User: The target is a bacterial ABM domain-containing protein.

Target sequence: MSHLELSAHMTVRPGCLEGFKRQAAECIRITKEKDTRTLRYDWFISSDGTACEVREAYTGPDGLIEHNLHIFEARARLFRDYADNHFMTVYGEPSQPLLDLLERHAGGHQWFVFLQGLEATPVIPSPVPGNQAPDPSREGGTHGLHDH

Starting minibinder: SPFKPRTVDLNLIVDIADGYDGLTTADLWELLILMMDANGAAMNFDKAFKAAIDDGDDSEYDSREQDLIDGLEDVKQFLVDKGVPTVELLKLG

Predicted structure:
Amino acid sequence: MSHLELSAHMTVRPGCLEGFKRQAAECIRITKEKDTRTLRYDWFISSDGTACEVREAYTGPDGLIEHNLHIFEARARLFRDYADNHFMTVYGEPSQPLLDLLERHAGGHQWFVFLQGLEATPVIPSPVPGNQAPDPSREGGTHGLHDH
Amino acid sequence: SPFKPRTVDLNLIVDIADGYDGLTTADLWELLILMMDANGAAMNFDKAFKAAIDDGDDSEYDSREQDLIDGLEDVKQFLVDKGVPTVELLKLG
Repeated sequence: MSHLELSAHMTVRPGCLEGFKRQAAECIRITKEKDTRTLRYDWFISSDGTACEVREAYTGPDGLIEHNLHIFEARARLFRDYADNHFMTVYGEPSQPLLDLLERHAGGHQWFVFLQGLEATPVIPSPVPGNQAPDPSREGGTHGLHDH
Repeated sequence: SPFKPRTVDLNLIVDIADGYDGLTTADLWELLILMMDANGAAMNFDKAFKAAIDDGDDSEYDSREQDLIDGLEDVKQFLVDKGVPTVELLKLG
């Protein structure tokens, strides 16, 4: 897997679903207009409208940083006004700068290294992953990556 | 009311960074971290501001306001240190 995959998780505040949808659409619009290295940015809402997940993929860490800068204020408004409990899951072999960013994320994160899949034999047979995986049991309240 | 709202213009910071060729990828990672700190201070200030206005509890207002000022100054100083022209930074206030 040559690209970076993440998921964002959040809860929608009671009574805020319509404002949440409008602010999510603004994040998507900016991504479409400005991002150059984003491969996936899909938002999914639970059937009762109380939880949202965003599936994200980038060509690499540069794509993640540009995305975060581009949508920074729009996402800050999302968590100021409409959502709580911002939690991130990361898949694969994150770089040290990404690990540093995740450690600043007040809402918490969880990191999963590749175990196995349809491509059971890696096409790069000798990667040595950075083996500073966060504690997989570490889950906390979600706050945005730009939170205090 | 002696209590005034205060915000950080995060989009302007991004526009300044996008318009300046002198920032490396590592610089942009650090800028993102500093912006997360400033936004966190802004959220804490908004909470303290609302407590002062809505509940009459101004006990956090001055400290949280200073934290936000300091967070914005950290962003400005980082950009100065990377060579962003002063005229661009005046736009941030």

Model: All structures and binding changes here are computed predictions, not laboratory measurements.

User: What does L28W do to the binder in the first round?

Model: Leu28, in the binder's second helix, rests against the target's Leu69. With tryptophan, predicted binding is weaker, so leucine stays. The ring meets the same Leu69, probably adding bulk without finding anything more to cover.

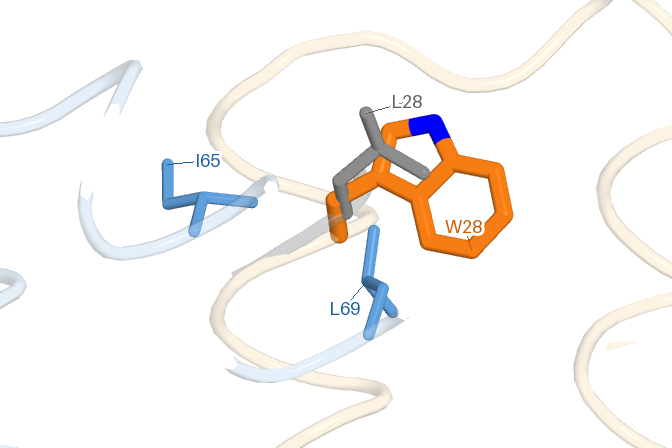
L28W beside target Ile65 and Leu69, with the old side chain gray, the new one orange and target residues blue. The close-ups each come from a single predicted structure, whose polar contacts are dashed; the text counts only contacts that most of the models share.

User: What about I33D, in the same helix?

Model: Ile33 lies against the target's Arg104. The mutation brings a predicted gain and becomes part of the parent sequence. Asp33 forms a salt bridge with Arg104 and a hydrogen bond to target His105. A carboxylate seems to suit this basic, polar patch better than a hydrocarbon, even though binder Asn11 and Trp29 lose some contact elsewhere.

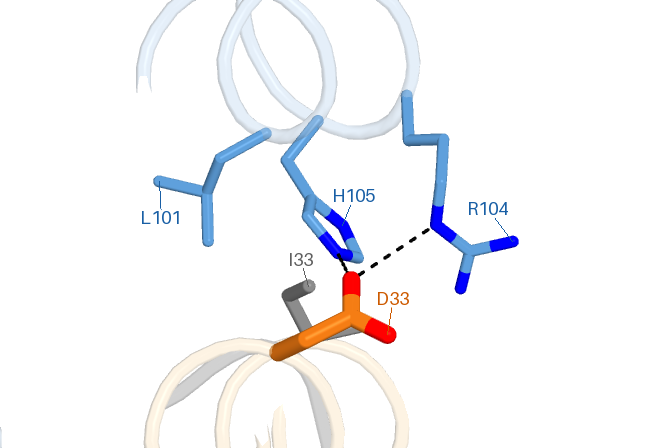
I33D with target Leu101, Arg104 and His105.

User: How does W29Y compare with that parent sequence?

Model: Trp29 covers a hydrophobic patch of target Leu64, Ile65, Pro97 and Leu98. The variant is predicted to bind more weakly and is dropped. Tyrosine trades Leu64 for target Leu101, and its smaller, more polar ring may fill the patch less well.

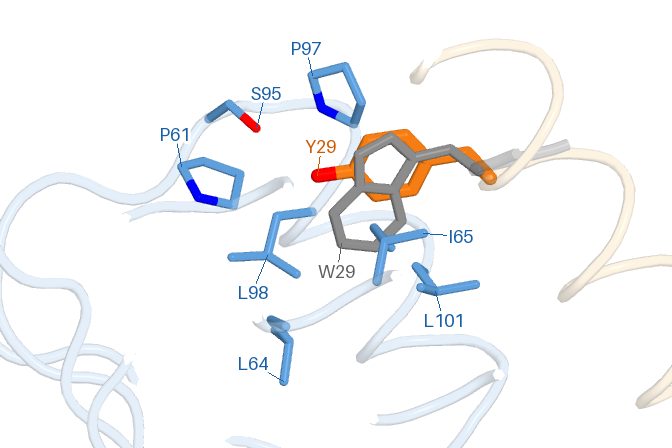
W29Y among target Leu64, Ile65, Pro97, Leu98 and Leu101.

User: And N39M, farther along the helix?

Model: Asn39 touches the target's Phe72. Methionine causes a large predicted loss, so asparagine remains. Met39 reaches target Ala76 as well, and the binder's first helix gains contacts with target His70 and Glu73. These added contacts do not explain the loss.

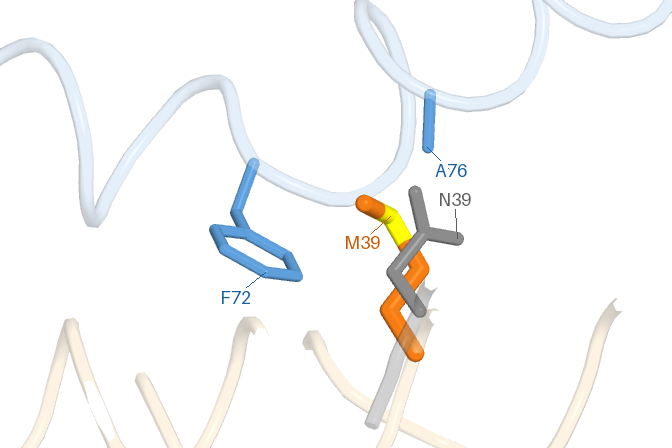
N39M next to target Phe72 and Ala76.

User: What happens with M36G?

Model: Met36 spans the target's Phe72, Leu101 and His105. By the model, the glycine variant is far less likely to bind, and it is discarded. Gly36 only grazes Phe72, while binder Leu10 and Asn11 lose their backbone hydrogen bonds to target Glu73. Removing the side chain probably leaves a cavity, and glycine may also loosen the helix.

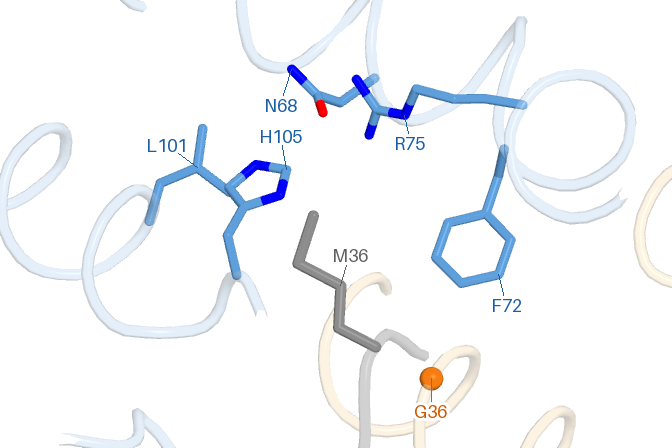
M36G with target Asn68, Phe72, Arg75, Leu101 and His105.

User: What does D18P do in the first helix?

Model: Asp18 makes only glancing contact with the target's His70. The predicted effect is negative, leaving the parent sequence as it is. Pro18 has no lasting contact with the target, and binder Leu28 shifts from target Leu69 to Ile65. Proline lacks a backbone amide hydrogen, so it may distort the helix.

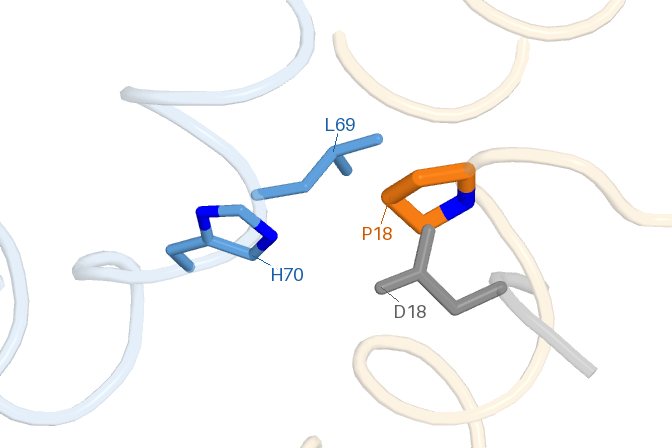
D18P near target Leu69 and His70, with the old binder overlaid on the new pose.

User: How about N11K?

Model: Asn11 sits against the target's Glu73 and makes a backbone hydrogen bond to it. Predicted binding is about the same, and the mutation is not kept. Lys11 still touches Glu73, but loses that bond and comes near target Lys34. Any attraction to the glutamate may be offset by repulsion between the lysines.

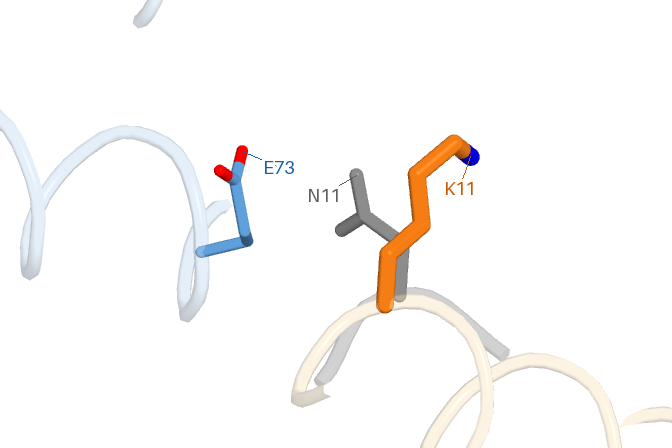
N11K beside target Glu73.

User: What comes of D15N?

Model: Asp15 just brushes the target's Lys34. This round gives a predicted loss, so aspartate is retained. Asn15 brushes Lys34 too, but being neutral, it may give up a longer-range attraction to the positive charge. Contacts also shift elsewhere, with binder Leu10 losing its backbone hydrogen bond to target Glu73.

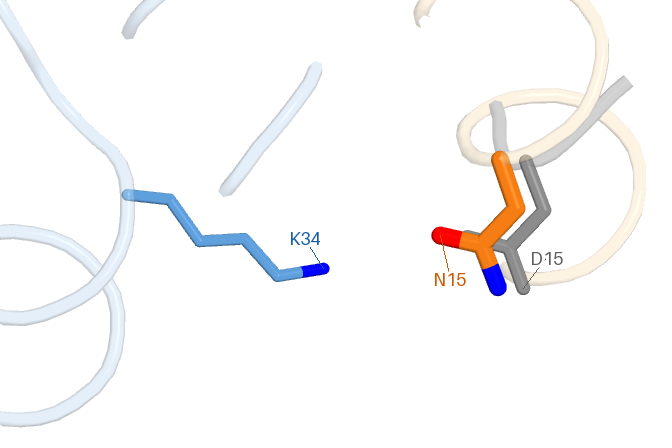
D15N near target Lys34.

User: And D18K?

Model: Asp18, still in place, scarcely reaches the target's His70. With lysine the design is predicted to bind more tightly, and D18K joins I33D in the parent sequence. Lys18 lies against His70 and hydrogen bonds to it. The likely reason is reach, since a longer polar side chain can span a gap that aspartate cannot.

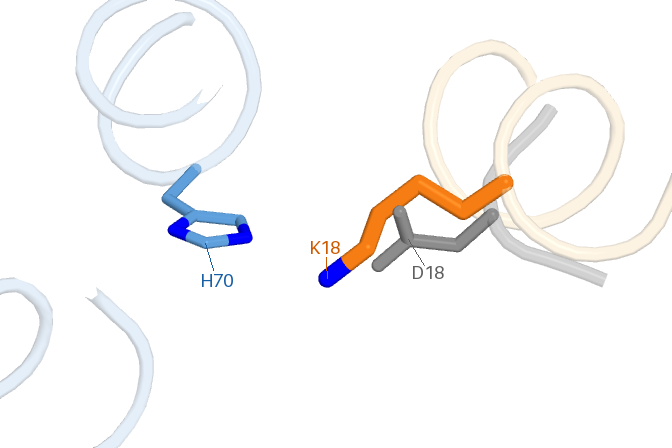
D18K beside target His70.

User: What if that lysine then becomes glutamine, K18Q?

Model: Lys18 has both close packing and a hydrogen bond with target His70. Predicted binding is essentially unchanged, so lysine stays. Gln18 keeps the hydrogen bond, which suggests that a positive charge is not needed here.

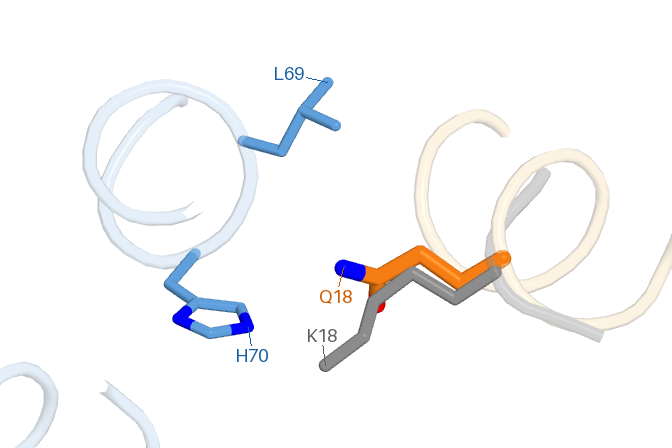
K18Q with target Leu69 and His70.

User: Back in the second helix, what does M43Q do?

Model: Met43 skims the target's Phe79 and Arg80. The predicted effect is neutral, and methionine remains. Gln43 settles more closely against Arg80, but this position probably lies at the rim of the interface, where the exchange matters little.

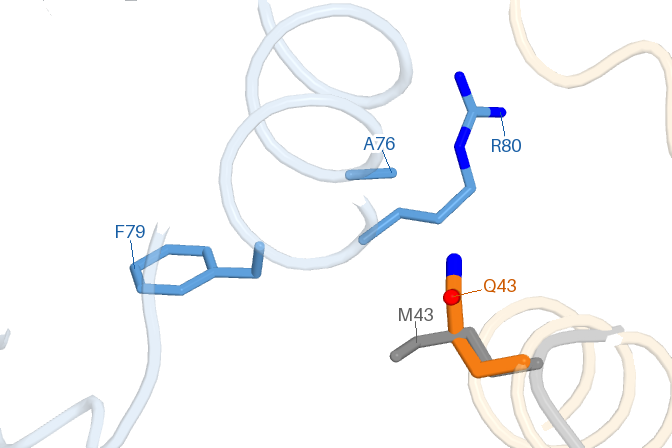
M43Q near target Ala76, Phe79 and Arg80.

User: How does L31W fare?

Model: Leu31 has no consistent contact with the target. Predicted binding is far weaker with tryptophan, which is not carried forward. Trp31 reaches target Leu69, but binder Leu10 loses its hold on target Glu73, and binder Trp29 loses target Pro97. The large ring may act as a wedge that displaces the binder.

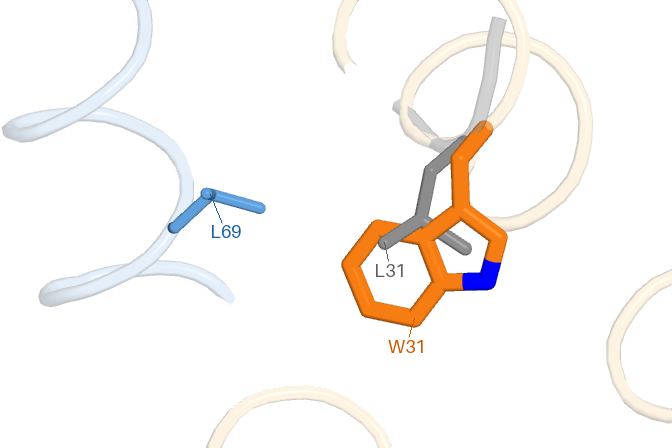
L31W beside target Leu69.

User: What about M35I?

Model: Met35 leans on the target's Phe72. The predicted effect is strongly negative, so the parent sequence stands. Ile35 also touches Phe72, and the contacts offer no clear explanation. Possibly isoleucine, which branches close to the backbone, fits this spot in the helix less well than flexible methionine.

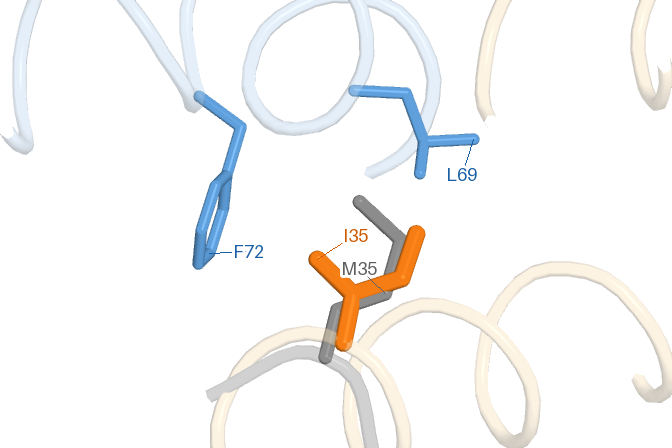
M35I with target Leu69 and Phe72.

User: What does reversing a charge with K18E do?

Model: Lys18 rests on target His70 and hydrogen bonds to it. By the model, the glutamate variant is about as likely to bind, and lysine is kept. Glu18 makes a hydrogen bond to His70 too. Since lysine, glutamine and glutamate fare alike, aspartate's drawback appears to be its shortness rather than its charge.

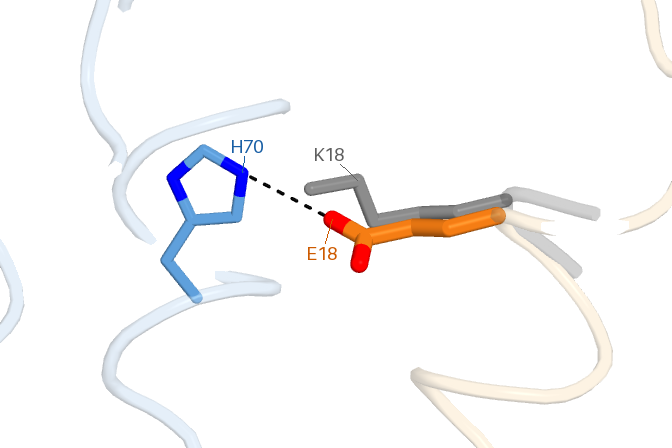
K18E next to target His70.

User: And L10K, early in the first helix?

Model: Leu10 contacts the target's Phe72 and Glu73, with a backbone hydrogen bond to the latter. The variant is predicted to bind much more weakly and is set aside. Lys10 keeps only Phe72, and binder Asn11 also lets go of Glu73. Despite the nearby glutamate, a charged side chain seems poorly suited to covering this aromatic surface.

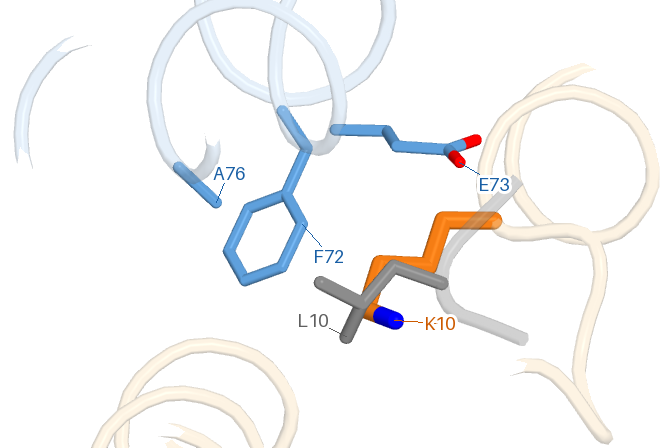
L10K with target Phe72, Glu73 and Ala76.

User: What does L10Y do at the same position?

Model: Leu10 again starts against target Phe72 and Glu73. Predicted binding is stronger with tyrosine, which enters the parent sequence. Tyr10 preserves both contacts and the backbone hydrogen bond, and extends to target Ala76. Its ring probably covers more of the nonpolar surface while leaving the backbone well placed.

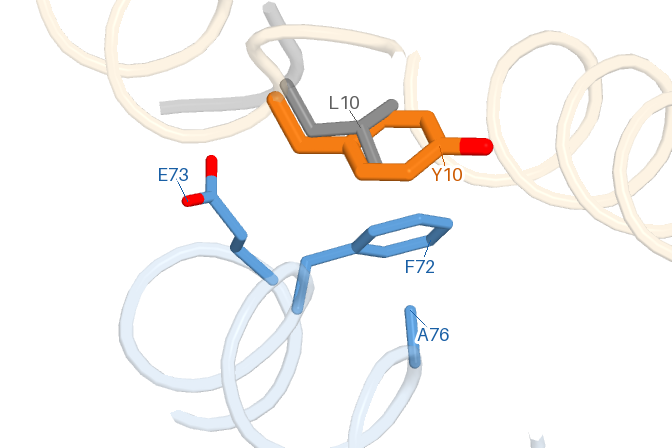
L10Y with target Phe72, Glu73 and Ala76.

User: Which design is best overall?

Model: The one carrying L10Y, D18K and I33D. It is predicted to bind far more tightly than the starting design, and its interface is modelled with confidence.

Final sequence: SPFKPRTVDYNLIVDIAKGYDGLTTADLWELLDLMMDANGAAMNFDKAFKAAIDDGDDSEYDSREQDLIDGLEDVKQFLVDKGVPTVELLKLG

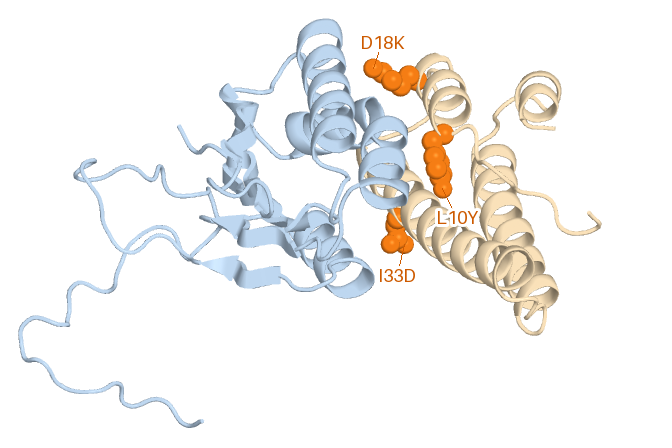
The whole final complex, with the target pale blue, the binder pale orange and the side chains changed by L10Y, D18K and I33D as orange spheres.

User: What does this target want from a binder?

Model: The predictions favor a close-fitting hydrophobic center over the target's Ile65, Leu69, Phe72, Leu98 and Leu101. The binder's second helix supplies it through Leu28, Trp29, Leu32, Met35 and Met36, with a broad ring preferred at 29 and flexible nonpolar chains at 35 and 36. Binder Asn39 and the aromatic Tyr10 also flank target Phe72, while binder positions 10 and 11 hold target Glu73 through backbone hydrogen bonds.

Around that center, the predictions favor matched polar groups: an acid at binder position 33, joining binder Asp37 against target Arg104; an acid at 15, near target Lys34; and a polar side chain at 18 long enough to hydrogen bond to target His70, whatever its charge.

In the binder, they disfavor tryptophan's bulk at 28 or 31, lysine at 10, proline at 18, isoleucine at 35, glycine at 36 and methionine at 39. As positions 31 and 39 show, touching more of the target does not by itself make predicted binding stronger.